# Shaping a minibinder for an APC4 WD40 domain

Our target is the anaphase-promoting complex subunit 4 WD40 domain-containing protein from Timema, possibly just one domain of it.

Target sequence: MLGLTAKDRSRISGGEDETSTSHSGDVYITWQNGSGSFLATTGADKVVAIFNRNGKKIEQIGLSGMCTGFGWDADGDLLAIIMNDYHHVVLWDANTGKSKQVDTGLRDTMSCVVWAKRGPILAIGTARGNLTIYNHNTAK

Starting binder, 78 residues: SKHKKKLKKLAKKFAKKGFKLETVKELIELGLEIYKDGDSEDIEAVFKLAGKLFKEAANGKEPKGAAKSFQKLLSRFQ

In silico complex, binder last:
Amino acid sequence: MLGLTAKDRSRISGGEDETSTSHSGDVYITWQNGSGSFLATTGADKVVAIFNRNGKKIEQIGLSGMCTGFGWDADGDLLAIIMNDYHHVVLWDANTGKSKQVDTGLRDTMSCVVWAKRGPILAIGTARGNLTIYNHNTAK
Amino acid sequence: SKHKKKLKKLAKKFAKKGFKLETVKELIELGLEIYKDGDSEDIEAVFKLAGKLFKEAANGKEPKGAAKSFQKLLSRFQ
Repeated sequence: MLGLTAKDRSRISGGEDETSTSHSGDVYITWQNGSGSFLATTGADKVVAIFNRNGKKIEQIGLSGMCTGFGWDADGDLLAIIMNDYHHVVLWDANTGKSKQVDTGLRDTMSCVVWAKRGPILAIGTARGNLTIYNHNTAK
Repeated sequence: SKHKKKLKKLAKKFAKKGFKLETVKELIELGLEIYKDGDSEDIEAVFKLAGKLFKEAANGKEPKGAAKSFQKLLSRFQ
């Protein structure tokens, strides 16, 4: 996903846990590729919330800055999250429920994540036009 | 050569429809495909063009010379 777009804006229709959706104004969402079991959401509150198909919040990831992009890899195994004022990408593993943070080497604000169409390979970019590749299969 | 065909198609899309973030995303996706395939094509040139186009969009500018930049990139492909 190349940042957040107006077409990605919606209110969370499965938000039975409405107190967890304290996102004000525009809310950005992305459904997990493949099974579609999880909905990831974010807004101005510096939080990524993840809901299951029953609308229950199963994960809340606190961010050190406002989310500038998030998206699922092709198979739906990993949710990548980038944010203001932080040079790591957060990778949430849908199969384990655990996250990790990887230093991207970028030193400007990250504003773009694009996953490959096949395999867990991610391009991360800044508004200054610097791009780097993260390959999950070869990462330490 | 299949990557060159995809790049030609993308260059034509860019020329016909002008600058769109979706087209920049498609260029990045092509670069990732080349990387995944282990091909020695000039991935760095692909990402440099993608970064330039994205930078210009972020600054609210129409990309000048994008068609020439795509043709120059195509000439580097087998």

The site is a largely hydrophobic patch of target strands, including Cys112, Val114, Ile121, Ala123, Leu131 and Ile133, edged by loops carrying Lys117, Arg118 and Arg128. The binder faces it with helix 2, bearing Ile28, Leu32 and Tyr35, and helix 3, bearing Phe47 and Phe54.

Every structure and outcome here is computed, with no experiment to confirm it. Each step edits the binder and is compared with the incumbent, the best design so far.

## 1. Phe14Tyr + Leu32Lys

Predicted binding is greatly reduced, and the starting design stays. Binder Phe14, in helix 1, has no stable target contact, whereas Leu32 rests on target Val114, Ala116, Ala123 and Ile133. The variant cannot be placed reliably. The likely cost is burying a charge among nonpolar side chains with nothing to neutralize it.

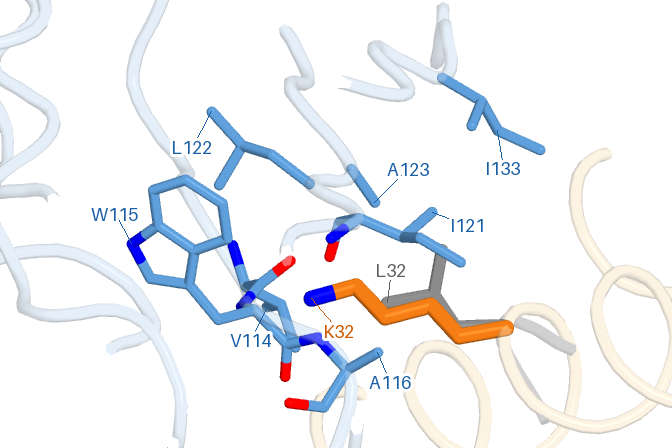
Leu32Lys, overlaid on the earlier pose near target Val114, Ala123 and Ile133, with the old side chain gray, the new one orange and target residues blue. In every panel, a dashed line is a polar contact in that particular model; only those that persist from model to model count as bonds in the text.

## 2. Ile28Val + Leu32Lys + Tyr35Phe

This is a much poorer predicted binder, again with no dependable pose. Valine shortens a side chain that lay against target Val114, and phenylalanine lacks the hydroxyl that could hydrogen-bond to target Asn135. Lys32 is the shared suspect, so we learn little about these milder edits.

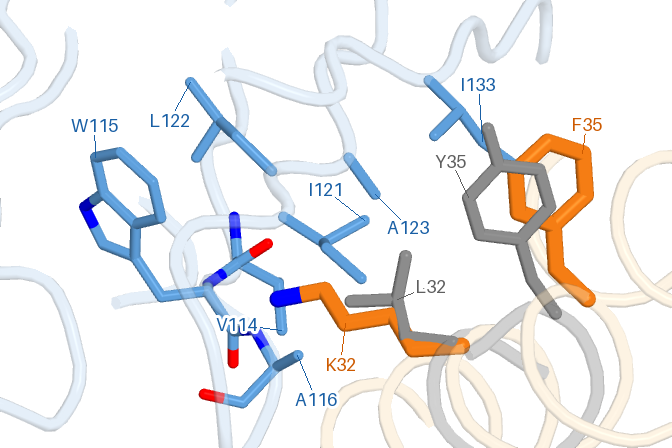
Leu32Lys and Tyr35Phe, overlaid on the earlier pose beside target Val114, Ile121 and Ile133.

## 3. Val24Ile + Glu33Asp + Lys36Gln

Predicted binding is improved, and this becomes the incumbent. Binder Gln36 keeps the lysine's packing against target Arg118 and Ile121 and adds a hydrogen bond to the Arg118 backbone. Asp33 preserves the salt bridge to that arginine, and binder Asp37 now forms one too. Position 24 loses its faint touch on target Leu2. Removing a positive charge beside Arg118 plausibly helps, though no edit is isolated.

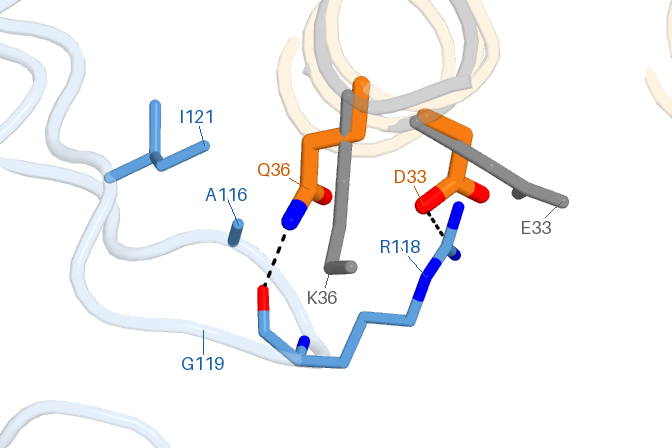
Lys36Gln and Glu33Asp beside target Arg118 and Ile121.

## 4. Ile28Leu + Glu29Asn + Gly51Ala

These edits are predicted to diminish binding sharply, leaving the pose uncertain. In the incumbent, Ile28 meets target Val114 and Leu131, Glu29 lies along target Lys117, and Gly51 grazes target Gly129 and Leu131. Different branching at 28 or an added methyl at 51 could crowd a close fit, while Asn29 gives up a complementary charge. We cannot separate these possibilities.

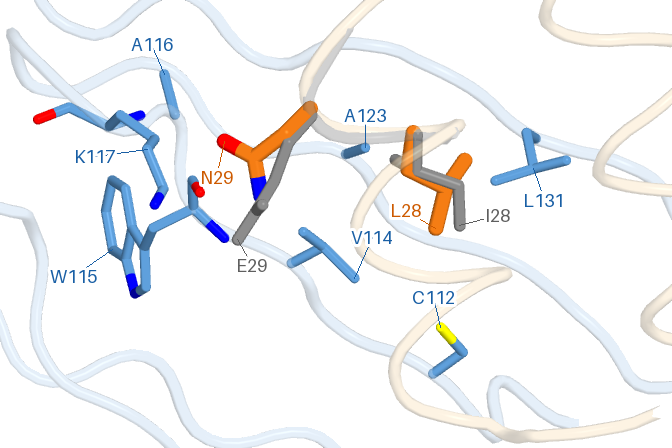
Ile28Leu and Glu29Asn, overlaid on the earlier pose near target Val114, Lys117 and Leu131.

## 5. Leu30Phe + Phe54Leu

The result is a far better predicted binder, and both edits carry forward. Position 30 has no lasting target contact either way. Binder Phe54 lay across target Ser111, Cys112, Thr126 and Ala127; Leu54 keeps Cys112 and reaches Gly125 and Leu131 instead. The smaller, branched side chain seems to nestle against the strands better, though Phe30 may contribute indirectly. Elsewhere, binder Lys25 gains target Cys112, and Tyr35 lets go of target Asn135.

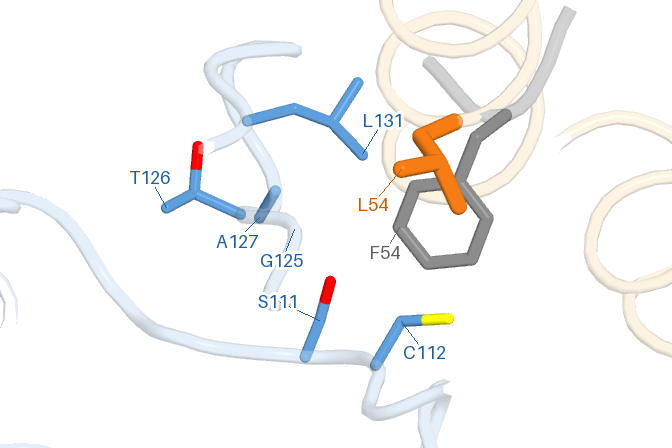
Phe54Leu among target Cys112, Gly125, Thr126, Ala127 and Leu131.

## 6. Glu29Arg + Tyr35Lys

Predicted binding is essentially unchanged, so the incumbent holds. Binder Arg29 leaves target Lys117 for Val114 and hydrogen-bonds to the backbone of target Trp115. Lys35 keeps the tyrosine's contact with target Ile133 but loses Ile121. Binder Glu22 gains a hydrogen bond to target Thr5, while Leu54 slips off target Leu131. Gains and losses may simply cancel.

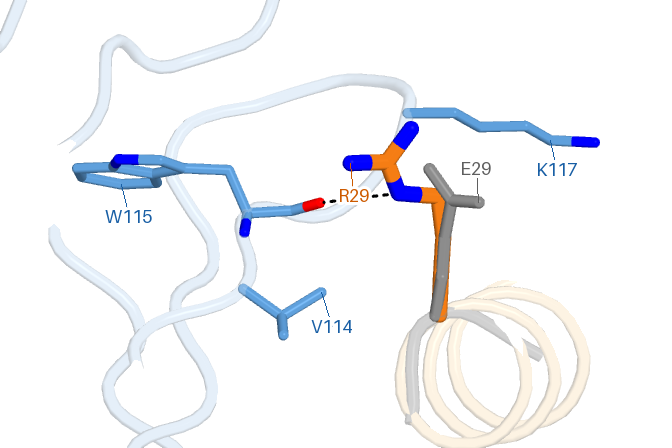
Glu29Arg near target Val114, Trp115 and Lys117.

## 7. Leu32Glu + Gln36Glu

Predicted binding is heavily reduced, and no credible pose emerges. Glu36 might seem a natural partner for target Arg118, but Glu32 replaces a leucine seated on the hydrophobic strands. Stripping water from a carboxylate there is probably costly, echoing the lysine variants.

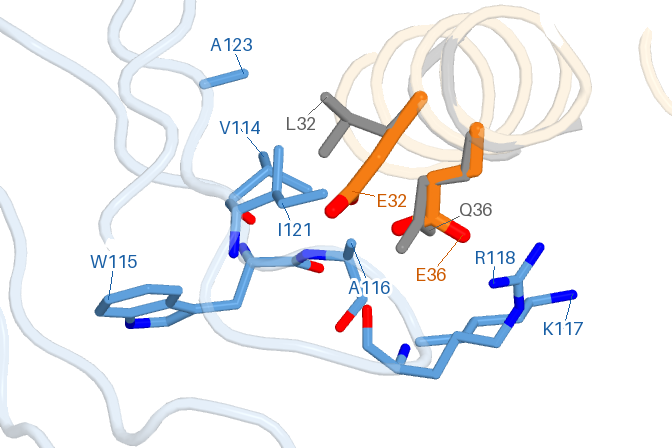
Leu32Glu and Gln36Glu, overlaid on the earlier pose near target Val114, Arg118 and Ile121.

## 8. Lys5Arg + Glu56Ala + Ser75Lys

This combination is predicted to boost binding and takes over as incumbent. The positions lie in binder helices 1, 3 and 4, and none holds a target contact before or after. Binder Phe47 gains packing against target Leu131, perhaps through a small shift in the helices, but the edited residues' contacts do not explain the gain.

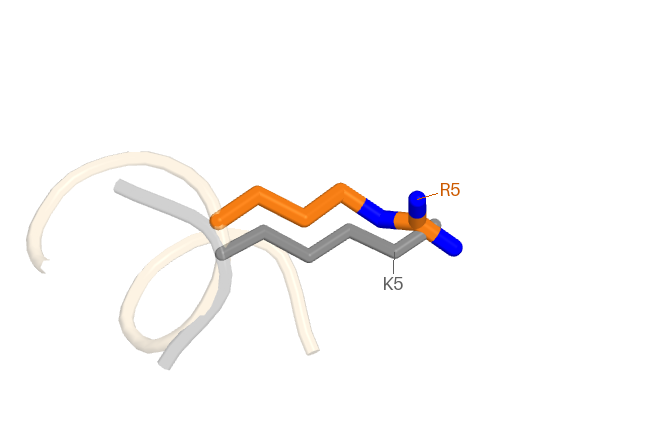
Lys5Arg, with no target residue near enough to draw.

## 9. Glu29Arg + Tyr35Lys + Ser40Glu

Here we have a much poorer predicted binder. Arg29 now lies against both target Val114 and the like-charged Lys117, while Lys35 loses target Ile121 and only brushes Ile133. Binder Leu32 loses target Trp115, and Gln36 loses Ile121. The first two edits were tolerated in step 6, so the difference may come from Glu40, though it stays clear of the target, or from the newer incumbent.

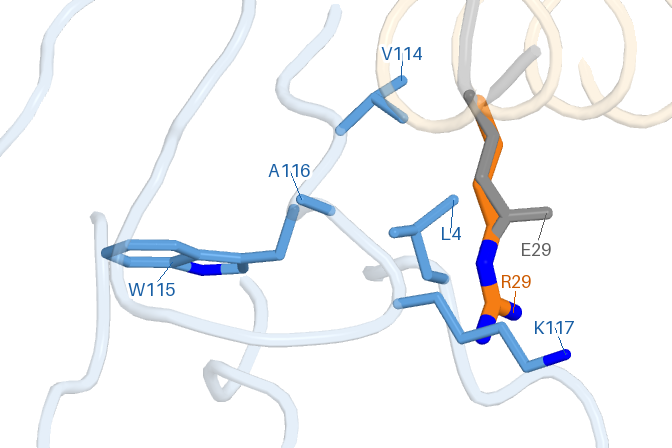
Glu29Arg beside target Val114, Trp115 and Lys117.

## 10. Glu22Ile + Gln36Trp + Leu54Phe

Predicted binding is strongly reduced. Position 22 stays off the target. Binder Trp36 spreads over target Arg118, Gly119 and Ile121 but forfeits the backbone hydrogen bond. Phe54 returns to target Thr126 and Ala127, giving up Gly125 and Leu131. That mirrors step 5 and supports leucine at 54, although the tryptophan may share the blame.

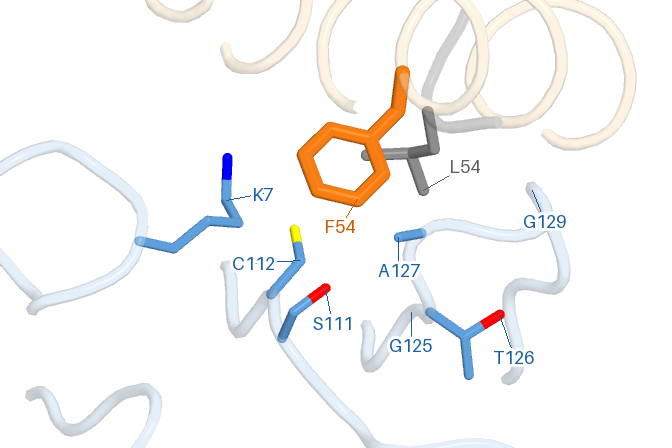
Leu54Phe near target Cys112, Gly125, Thr126 and Ala127.

## 11. Lys6His + Leu32Tyr + Leu54Asn

The variant is a far poorer predicted binder, with no trustworthy placement. His6 should ease a like-charge encounter with target Lys117. But tyrosine brings bulk and a hydroxyl to the hydrophobic seat at 32, and asparagine puts a polar amide where leucine met target Cys112 and Leu131. Either could outweigh that relief.

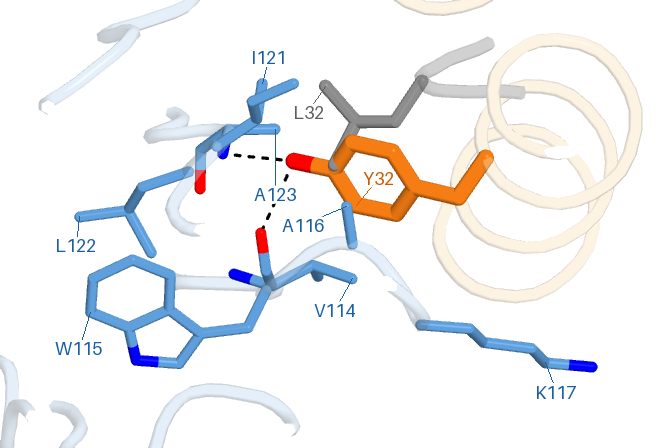
Leu32Tyr, overlaid on the earlier pose near target Val114, Ala116 and Ala123.

## 12. Ala50Val + Leu54Asp

This pair is predicted to diminish binding greatly. Binder Asp54 abandons the leucine's partners and merely skims target Ser111, Thr126 and Ala127. Val50 loses alanine's light touch on target Leu131, and binder Ile28 loses that residue too. A carboxylate appears ill suited to the nonpolar spot that leucine fills.

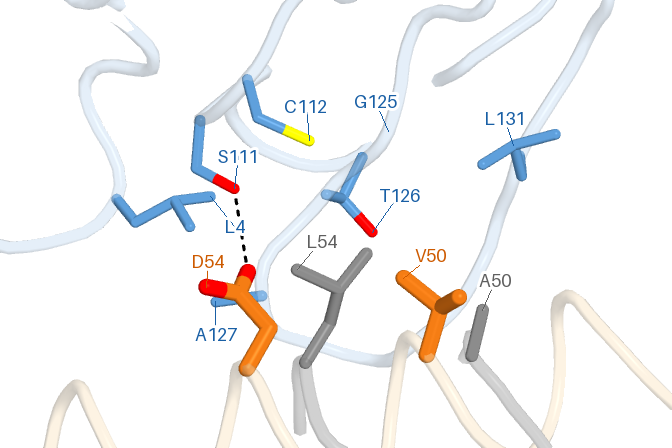
Leu54Asp and Ala50Val near target Cys112, Gly125 and Leu131.

## 13. Tyr35Lys + Ile43Ala

Predicted binding stays about level, and the incumbent remains. Binder Lys35 gives up the tyrosine's packing on target Ile121 and Ile133, and Ala43 drops a marginal touch on Ile133. Binder Leu32, Gln36 and Leu54 also shed some packing, while Asp33 regains its salt bridge to target Arg118, perhaps compensating. Tyr35 looks less essential than its contacts suggest.

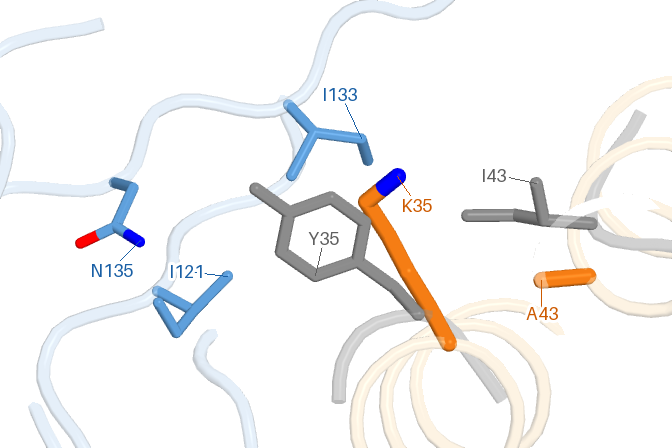
Tyr35Lys and Ile43Ala near target Ile121, Ile133 and Asn135.

## 14. Glu29Lys + Gln36Pro

Predicted binding is reduced by a wide margin. Binder Lys29 reaches target Val114 and the Trp115 backbone, as the tolerated arginine did in step 6. Pro36 loses both the hydrogen bond to target Arg118 and the packing on Ile121. Proline also lacks the backbone NH a helix uses, making it the likelier cause.

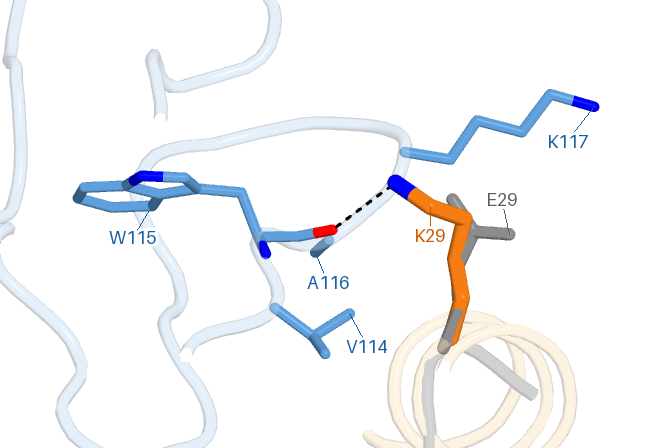
Glu29Lys beside target Val114, Trp115 and Lys117.

## 15. Glu29Ile + Asp33Gln + Ala50Leu

These edits yield a much poorer predicted binder. Ile29 adds target Val114 to its Lys117 contact, Gln33 loses a slight touch on Lys117, and Leu50 presses on target Leu131. Meanwhile, binder Ile28 loses Leu131, Leu32 loses Val114, and Leu54 loses target Gly125. The new hydrophobic groups may displace existing packing, and two acids also disappear beside a basic loop.

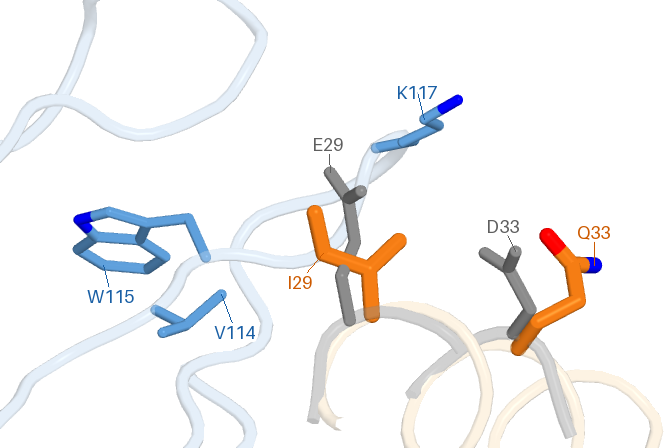
Glu29Ile and Asp33Gln near target Val114, Trp115 and Lys117.

## 16. Ile43Arg + Phe47Leu

Predicted binding is reduced, though less severely. Binder Arg43 only grazes target Ile133, as isoleucine did. Phe47 spanned target Leu131 and Ile133, but leucine reaches only the latter. The ring's breadth probably matters here, although the added charge may also cost something.

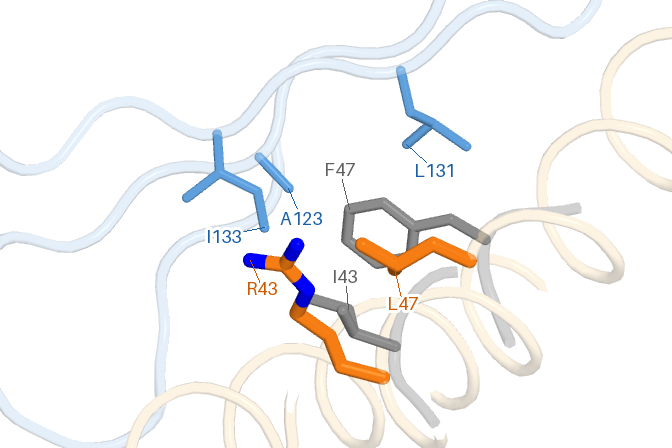
Phe47Leu and Ile43Arg near target Ala123, Leu131 and Ile133.

## 17. Leu21Pro + Glu22His + Leu32Phe

The edits are predicted to diminish binding substantially. Binder Pro21 loses the leucine's contacts with target Leu2 and Gly3, and position 22 remains out of contact. Phe32 keeps its predecessor's partners and adds target Ile121 and Leu122, yet binder Tyr35 loses target Ile133, and Leu54 loses target Gly125 and Leu131. The ring may prop its neighbours away, or proline may distort helix 2.

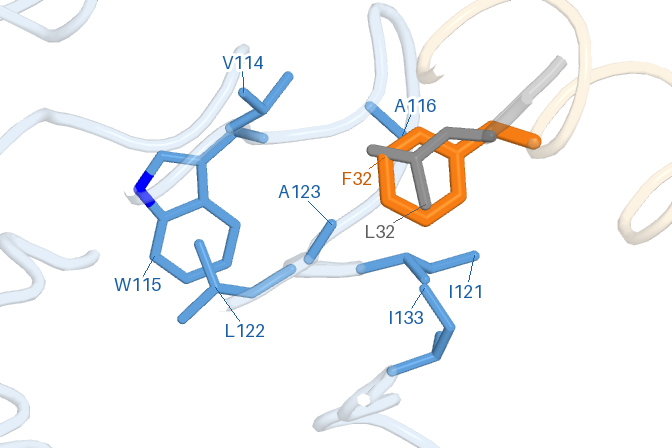
Leu32Phe among target Val114, Ile121, Leu122, Ala123 and Ile133.

## What this target wants

The best design comes from step 8 and carries Lys5Arg + Val24Ile + Leu30Phe + Glu33Asp + Lys36Gln + Phe54Leu + Glu56Ala + Ser75Lys. It is a far better predicted binder than the start, with a confidently modelled interface.

Final binder: SKHKRKLKKLAKKFAKKGFKLETIKELIEFGLDIYQDGDSEDIEAVFKLAGKLLKAAANGKEPKGAAKSFQKLLKRFQ

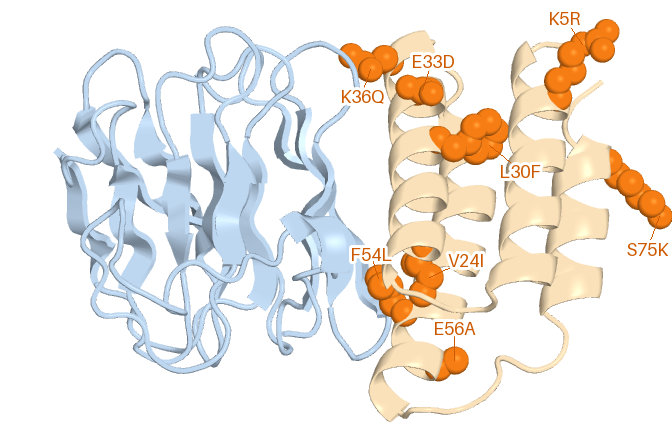
The final complex, with the target pale blue, the binder pale orange and side chains that differ from the start as orange spheres.

The predictions favor a closely fitted hydrophobic core: binder Leu32 over target Val114, Ala116, Ala123 and Ile133, and Leu54 against target Cys112, Gly125 and Leu131. Alongside them, the favored design keeps Ile28 on target Val114 and Leu131, an aromatic Phe47 bridging target Leu131 and Ile133, and Leu21 by target Leu2 and Gly3.

At the rim, they favor a neutral glutamine at binder position 36, hydrogen-bonding to the target's Arg118 backbone, with acidic residues nearby. Binder positions 29 and 35 are more negotiable, depending on context.

Since edits always came in groups, each preference is an inference. Still, the predictions argue against charged, polar or aromatic replacements for the leucines at 32 and 54, extra bulk at 50 or 51, and proline in helix 2. They favor side chains that fit without disturbing their neighbours over those that simply touch more of the target.